# Fitting a nanobody to a GIY-YIG domain

How does a binder grip a surface where greasy leucines lie among glycines and charged side chains? Leucine invites nonpolar contact, glycine offers little but backbone, and a charge needs either a partner or water. This is the problem posed by a site on a GIY-YIG domain-containing protein from the Terrabacteria group.

Target sequence: MAPEKNTAEEETAYVYLLLCGDGTYYCGYTVDMERRLAAHRAGKGAKYTRGRGLLTLVYLERLPNKRAALCREAALKRLPRSRKEALLQSPGNLAGGENGNHL

Starting nanobody (VHH): QVQLVESGGGLVQPGGSLRLSCAASGSISGMYLVGWYRQAPGEQRESVASMDIYGNTDYADSVKGRFTISRDNAKNTVALQMNSLKPEDTAVYYCHAFILVGGRVLPYWGQGTQVTVSS

A model of the two together, with the target as the first chain:
């Protein structure tokens, strides 16, 4: 029987970018992107995103576990705006669905 | 060079309707977030309506139920249908968009179109 700690740490996680209504980006991570977006739009996601208008998912990346997602999130947060925008067009971006719809 | 050009403004009586249109010209890859702002004399510019690439919308409380934002991605146009207009809606209305151009998401503003609601 696998230890519960190890099983929880191996759950797929996501790192994402939201384009806020004021044109700024918010970077976060989650194990459930649909629920996380709903929380942001209800004003319960983060202080930064409250009152910043419509929040648009523009970047989504899948990671093998929460630890990897936290490391990746920290790295993305340090990127300058132009580098974040390069991610939006990267082939690994899952935002816009699996059909590869580019914005 | 990308430009946003508004049209459809004018003078209308209270209770009337207007439809504003905004066309994006130039070579663009897409519009992430589009919207309409307005500014009355002596006031700050305020958001009226916005729509993202997924069709989600956000409206100012003062216009909910009366104004409807729409977009046509094939023509790179954005529209604002304004019904049940009130004198308080009098303002210059600006088209605004975050547009993907050359791998960057950049803000663009139209020149504005005057809407006047008066008897």
């Amino acid at each position: 029987m696998a230890p519960e700690k190890n099983t929880a740490e191996e759950e797929t996680a996501y790192v994402y970018l939201l384009l806020c209504g004021d044109g700024t980006y918010y970077c976060g991570y989650t194990v459930d992107m649909e629920r996380r977006l709903a929380a942001h739009r209800a004003g319960k996601g983060a202080k930064y995103t409250r009152g910043r208008g419509l929040l648009t998912l523009v970047y989504l990346e899948r990671l093998p576990n929460k630890r990897a997602a936290l490391c990746r999130e920290a790295a993305l947060k340090r990127l300058p705006r132009s580098r974040k925008e390069a991610l939006l067009q990267s082939p690994g971006n899952l935002a816009g669905g699996e059909n590869g719809n580019h914005l | 060079q990308v430009q946003l050009v508004e049209s459809g403004g004018g003078l209308v009586q209270p209770g009337g309707s207007l439809r504003l249109s905004c066309a994006a010209s130039g070579s663009i890859s897409g519009m992430y977030l589009v919207g309409w702002y307005r500014q009355a004399p002596g006031e700050q510019r305020e958001s009226v309506a916005s729509m993202d690439i997924y069709g989600n919308t956000d409206y100012a409380d003062s216009v909910k139920g009366r104004f409807t934002i729409s977009r046509d991605n094939a023509k790179n146009t954005v529209a604002l249908q304004m019904n049940s207009l009130k004198p308080e809606d009098t303002a210059v209305y600006y088209c605004h968009a975050f547009i993907l151009v050359g791998g960057r998401v950049l803000p663009y503003w139209g020149q504005g179109t005057q809407v006047t609601v008066s008897s």

All structures and outcomes here are computed, and none is an experimental measurement. Numbering runs sequentially along each chain, without an antibody numbering scheme, and residues belong to the binder unless marked as the target's. Each round modifies the baseline, the best design so far, which at first is the starting nanobody.

## Round 1: D52->T/Y54->F/F98->K

Q: In CDR2, D52 forms a salt bridge with target R41, and Y54 hydrogen-bonds to the backbone of target L57. In CDR3, F98 rests against target L19 and G23. What happens when all three change?

A: Predicted binding is much weaker, and no reliable pose emerges. Removing a salt bridge and a hydroxyl while bringing a charge up to a leucine could each be costly.

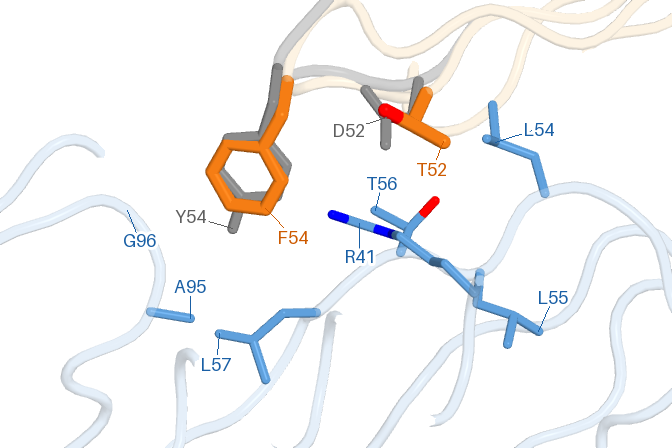
Y54->F and D52->T overlaid on the baseline pose near target R41, T56 and L57, with old side chains gray, new ones orange and target residues blue. Here and below, any dashes link polar atoms that lie close in one sampled model; some don't hold up in repeat predictions, and the text doesn't count them.

## Round 2: M51->A/V105->Y

Q: M51 in CDR2 grazes target L54, while V105 in CDR3 hydrogen-bonds through its backbone to target E85. How do a smaller and a larger side chain fare here?

A: The pair is computed to be strongly unfavorable, with no dependable placement. Tyrosine keeps the backbone donor, so crowding by its ring, or lost internal support from methionine, may be responsible.

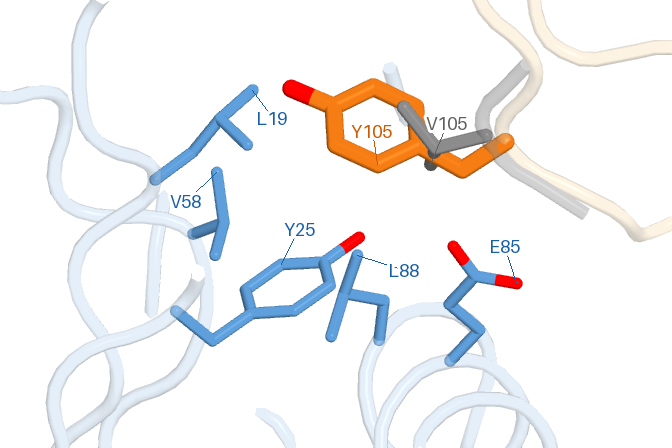
V105->Y overlaid on the baseline pose near target L19, Y25 and E85.

## Round 3: S50->F/Y54->F/F98->Y

Q: S50 in CDR2 brushes target L54, Y54 bonds to target L57, and F98 meets target L19. What comes of adding a ring and trading hydroxyls?

A: The variant is predicted to bind far worse, and its position is uncertain. Phenylalanine may be too large at 50, though the other substitutions could also contribute.

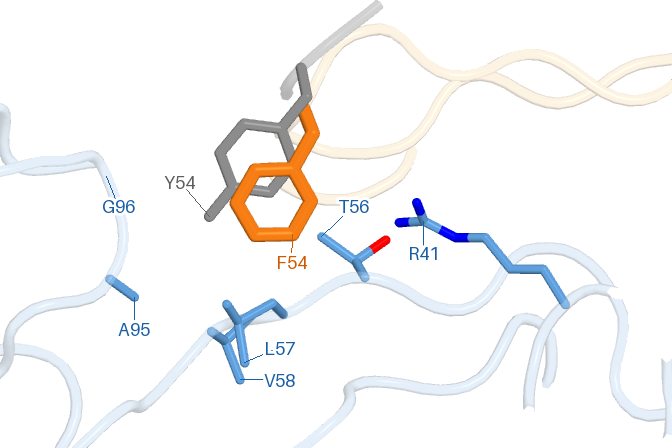
Y54->F overlaid on the baseline pose near target T56, L57 and G96.

## Round 4: L33->S/D58->E

Q: L33 in CDR1 lies against target G21 and L54, and D58 in CDR2 also touches target L54. What if the first shrinks and the second lengthens?

A: Predicted binding is about the same, so the baseline stays. S33 only skims target T56, and I53 loses contact with that residue. E58 reaches target G53 and L54 and hydrogen-bonds to the latter's backbone, perhaps offsetting the losses.

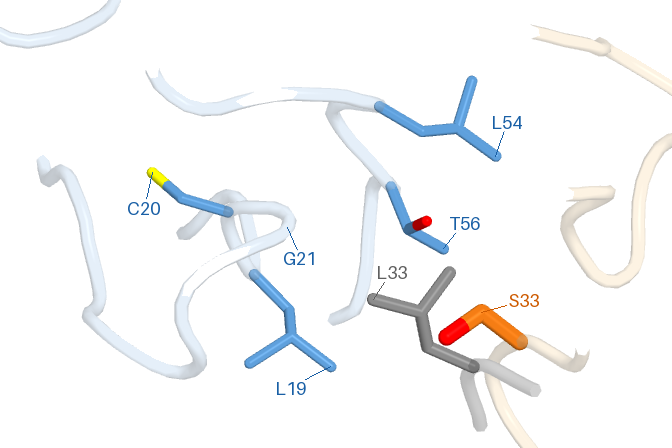
L33->S near target G21, L54 and T56.

## Round 5: F98->Y/L100->E/R104->S

Q: Along CDR3, F98 contacts target L19, L100 target Q89, and R104 target E85. How does the loop respond to this trio?

A: The substitutions are expected to reduce affinity sharply, and the complex cannot be modelled with confidence. Adding an acid and removing a base near target E85 plausibly creates repulsion.

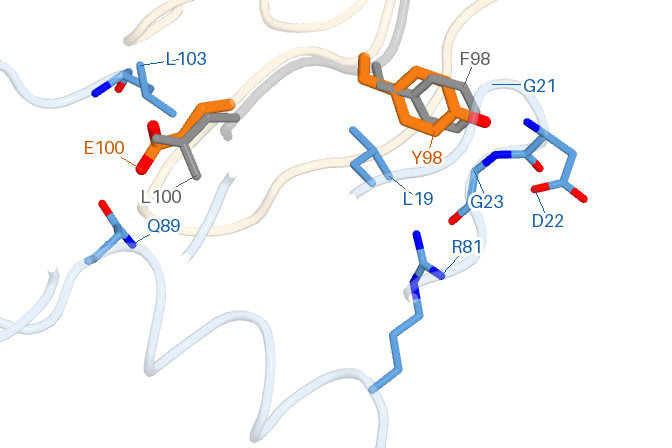
F98->Y and L100->E overlaid on the baseline pose near target L19, G23 and Q89.

## Round 6: L33->V/Y54->F/F98->L

Q: L33 touches target G21 and L54, Y54 bonds to target L57, and F98 covers target L19 and G23. What do three smaller, nonpolar replacements do?

A: Predicted binding is essentially unchanged, and the baseline stands. V33 makes only faint contact, I53 leaves target T56, and F54 loses the hydrogen bond but still meets target T56 and G96. L98 adds target G21, and D52 gains a hydrogen bond to target T56, so gains may balance losses. Evidently F54 can be accommodated in this setting.

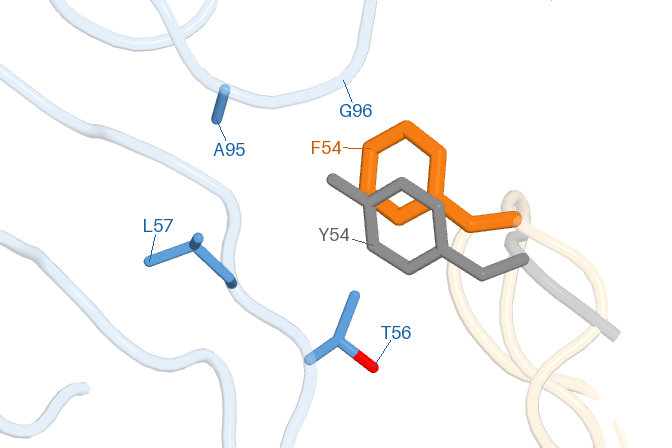
Y54->F near target T56, L57 and G96.

## Round 7: Y32->F/D52->S

Q: Y32 in CDR1 nestles among target L19, V58, L88 and L103, while D52 pairs with target R41. What follows when they give up a hydroxyl and a charge?

A: The design is predicted to bind much worse, without a trustworthy pose. Since phenylalanine preserves the ring, the lost aspartate is the likelier cause, as it may be in round 1.

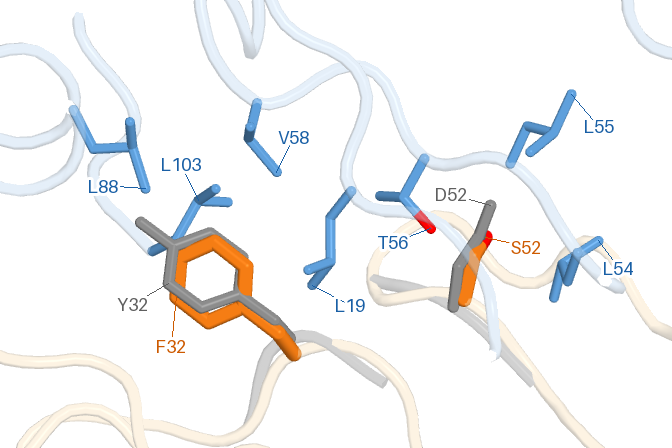
Y32->F and D52->S overlaid on the baseline pose near target L19, T56 and L88.

## Round 8: I53->R/F98->L/R104->G

Q: I53 in CDR2 leans on target T56 and L103, F98 on target L19, and R104 on target E85. What happens when CDR2 gains an arginine and CDR3 loses one?

A: This combination is computed to be highly unfavorable, leaving the binding geometry in doubt. L98 is tolerated in round 6, which points to the other two. Glycine at 104 may loosen the loop as well as remove a charge near the target's acid.

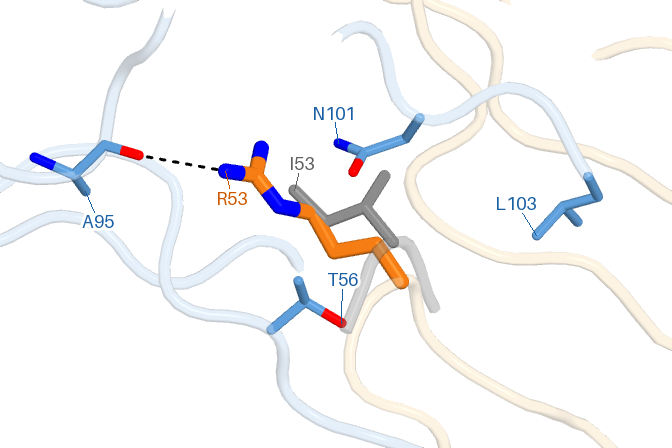
I53->R near target T56, A95 and L103.

## Round 9: D52->Y/L100->Q/V105->N

Q: D52 pairs with target R41, L100 touches target Q89, and the V105 backbone bonds to target E85. What do a ring and two amides make of these places?

A: Predicted binding is far weaker, with no settled pose. Aspartate is again missing at 52, although making two nonpolar CDR3 residues polar may also matter.

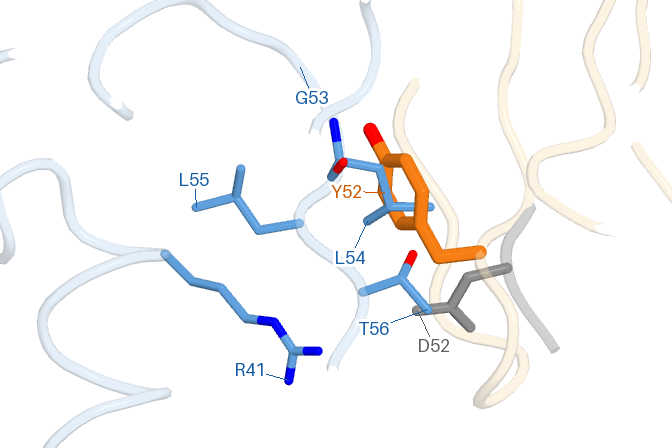
D52->Y overlaid on the baseline pose near target R41, L54 and T56.

## Round 10: I53->S/D58->N/V105->I

Q: I53 contacts target T56 and L103, D58 target L54, and V105 target E85. How much do one truncation and two close analogues matter?

A: Together they are expected to reduce affinity greatly, and no convincing complex forms. Serine gives up nonpolar surface, but the contacts do not single out a cause.

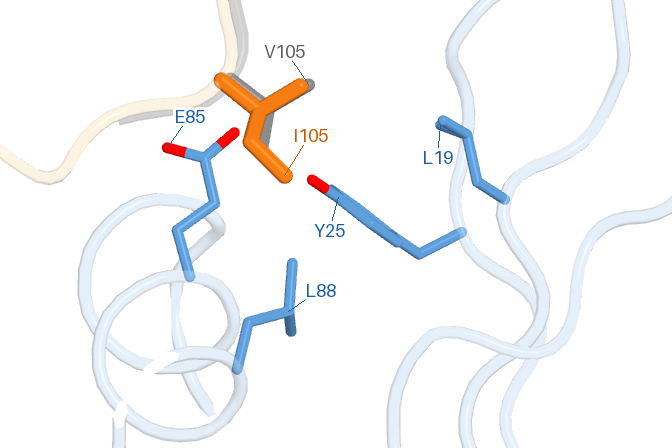
V105->I overlaid on the baseline pose near target L19, E85 and L88.

## Round 11: S50->R/Y54->R

Q: S50 lightly touches target L54, and Y54 lies along target T56, L57 and G96. What do two arginines bring?

A: The variant is predicted to bind far worse and has no well-defined placement. Long cations may be hard to fit here, particularly with target R41 nearby.

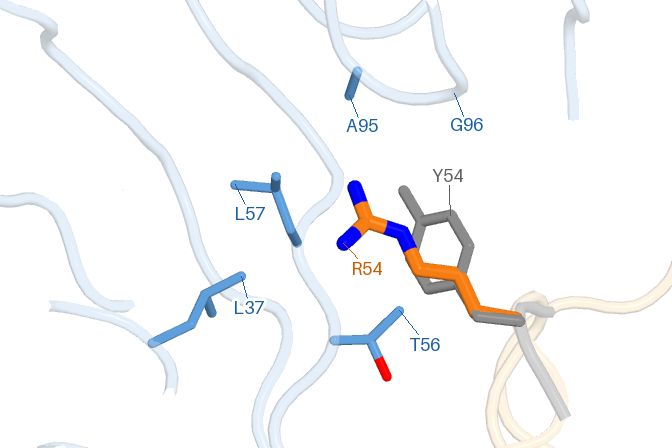
Y54->R overlaid on the baseline pose near target T56, L57 and G96.

## Round 12: S29->D/F98->L

Q: S29 in CDR1 grazes target L103, and F98 sits against target L19 and G23. What results from an acid at one and a leucine at the other?

A: Predicted binding is stronger, and both substitutions enter the baseline. D29 remains peripheral, L98 keeps the same partners, and the V105 backbone gains a hydrogen bond to target R81. Leucine may let CDR3 settle closer, but it brings no overall gain in rounds 6 and 8, so D29 may share the credit.

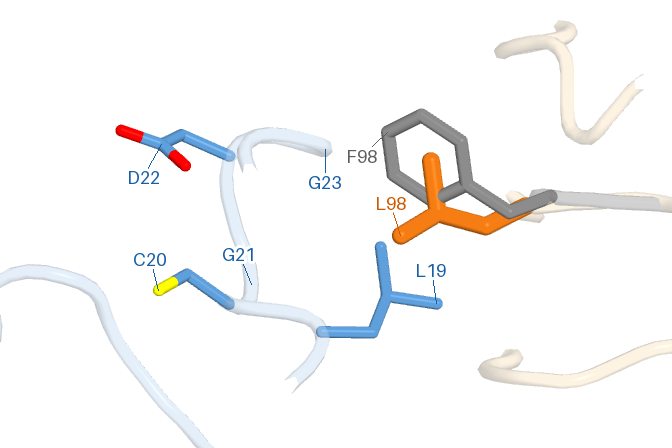
F98->L near target L19, G21 and G23.

## Round 13: S50->D/L98->G

Q: S50 skims target L54, and L98 covers target L19 and G23. What if one gains a charge and the other loses its side chain?

A: The change is computed to be very unfavorable, and the pose becomes unreliable. Glycine probably leaves the nonpolar patch uncovered, and D50 puts another acid close to D52.

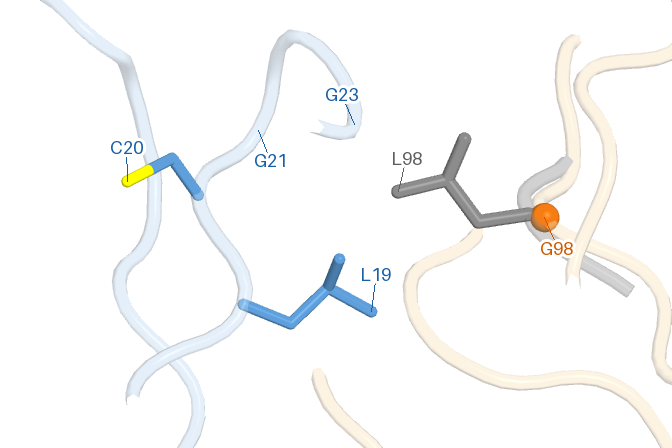
L98->G overlaid on the baseline pose near target L19, G21 and G23.

## Round 14: G30->R/L33->I/I53->R

Q: G30 in CDR1 brushes target L103, L33 meets target G21 and L54, and I53 touches target T56. How do two arginines and a leucine isomer fare?

A: They are expected to enhance affinity, and all three join the baseline. The pose shifts: R30 hydrogen-bonds to the backbone of target G96, R53 does so to target A95 and G97, and I33 rests against target L54 and T56. D52 gains a hydrogen bond to target T56 and L98 reaches target G21, while Y54 leaves target T56 and V105 loses its bond to target R81.

Arginine's reach and hydrogen-bond donors plausibly suit the exposed carbonyls of this glycine-rich loop. R53 also appears in round 8, however, so any benefit seems to depend on its companions.

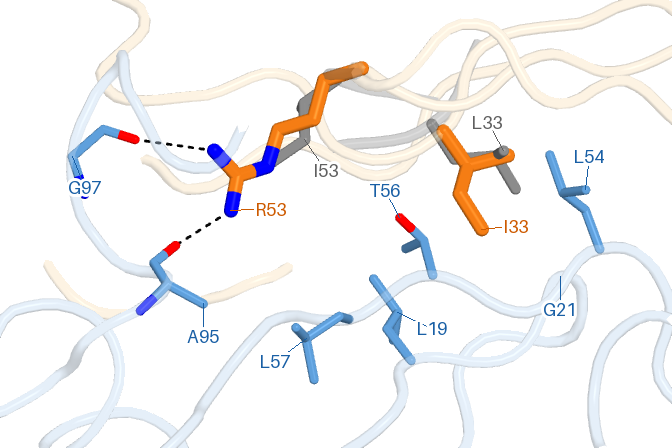
I53->R and L33->I near target L54, T56, A95 and G97.

## Round 15: S50->I/M51->Y/N56->V

Q: These CDR2 residues all lightly touch target L54, and N56 also grazes target R41. What does more hydrophobic bulk do here?

A: Predicted binding is much weaker, with no credible pose. Such faint contacts explain little, and the substitutions may instead disturb the shape of CDR2.

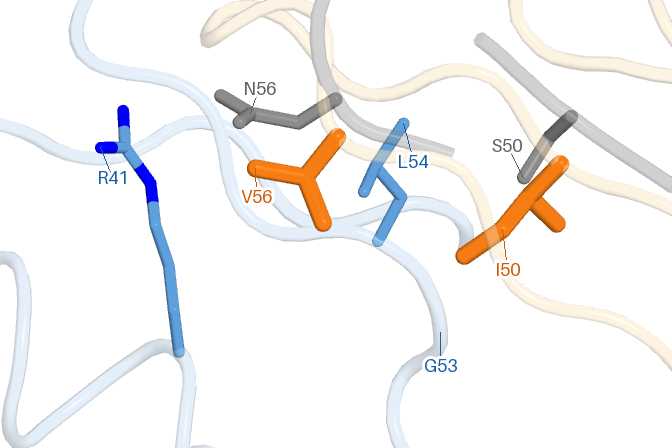
S50->I and N56->V overlaid on the baseline pose near target R41, G53 and L54.

## Round 16: I33->H/T57->D/G103->L

Q: I33 lies against target L54 and T56, T57 in CDR2 brushes target L54, and G103 in CDR3 skims target E85 and Q89. What happens when all three are replaced?

A: The design is predicted to bind much worse, and its orientation is unresolved. Histidine may fit poorly where smaller residues are accepted, or CDR3 may need glycine's flexibility.

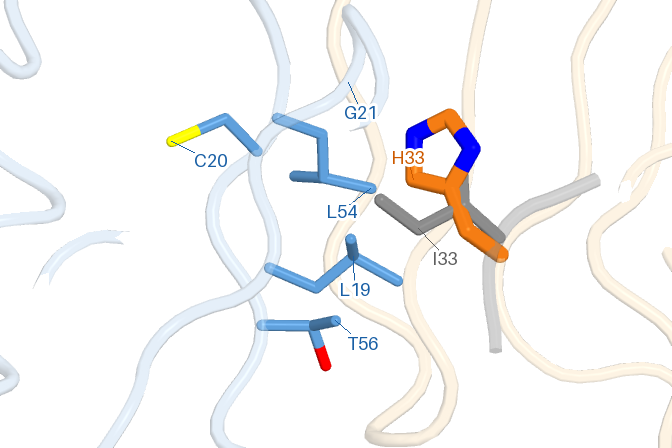
I33->H overlaid on the baseline pose near target L19, L54 and T56.

## Round 17: R30->S/Y54->N

Q: R30 and Y54 hydrogen-bond to the backbone of target G96 and L57, respectively. How do shorter polar residues compare?

A: The pair is expected to reduce affinity markedly. S30 merely grazes target L103, and N54 holds no lasting contact, probably because both lack the reach. V105 gains contact with target L19 and a backbone bond to target R81, which apparently cannot compensate.

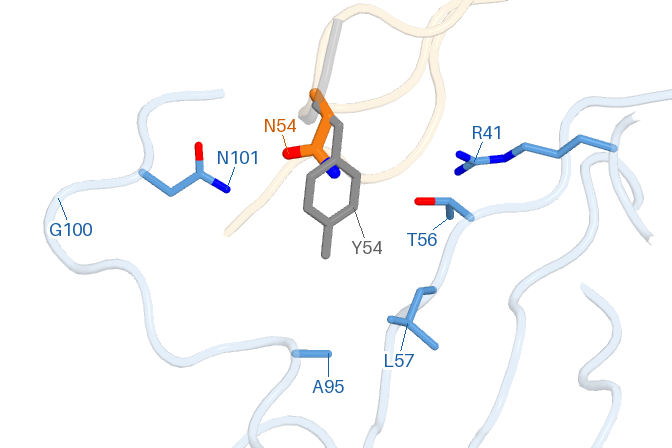
Y54->N near target T56, L57 and A95.

## Round 18: I33->L/Y54->H

Q: I33 meets target L54 and T56, and Y54 bonds to target L57. What comes of restoring leucine and introducing a different ring?

A: These substitutions are computed to be strongly unfavorable, with no secure placement. Earlier baselines carry L33, so suspicion falls on the shorter, more polar histidine, although the shifted pose may also prefer isoleucine.

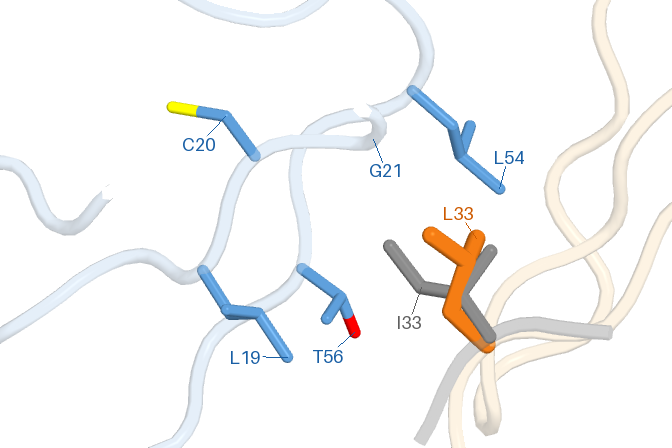
I33->L overlaid on the baseline pose near target G21, L54 and T56.

## The resulting design: S29->D/G30->R/L33->I/I53->R/F98->L

The best design is the baseline from round 14. It is predicted to bind far better than the starting nanobody, and its interface is modelled with confidence.

Final sequence: QVQLVESGGGLVQPGGSLRLSCAASGSIDRMYIVGWYRQAPGEQRESVASMDRYGNTDYADSVKGRFTISRDNAKNTVALQMNSLKPEDTAVYYCHALILVGGRVLPYWGQGTQVTVSS

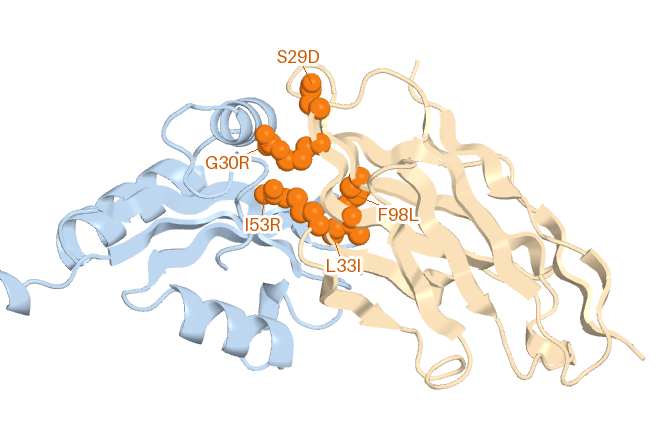
The whole final complex, with the target pale blue, the binder pale orange and side chains that differ from the start as orange spheres.

## What this target wants from a binder

The predictions favor nonpolar cover for the target's leucines: Y32 against target L19, V58 and L88, I33 against target L54 and T56, and L98 against target L19, G21 and G23. Around that center they favor long side chains that reach the target's backbone, with R30 and R53 at the target's A95 to G97 loop and Y54 at target L57.

Aspartate is favored at 52, where it finally hydrogen-bonds to target T56 and no longer shows the salt bridge to target R41. Position 58 touches target L54 and appears to accept either acid. In CDR3, L100 lies against target Q89, R104 forms a salt bridge with target E85, and V105 holds that same glutamate through its backbone.

The predictions argue against replacing S50, D52, R104 or V105, against glycine, lysine or tyrosine at 98, and against asparagine, histidine or arginine at 54. Because every round changes several residues, these warnings rest on combinations, and no substitution's effect is established alone.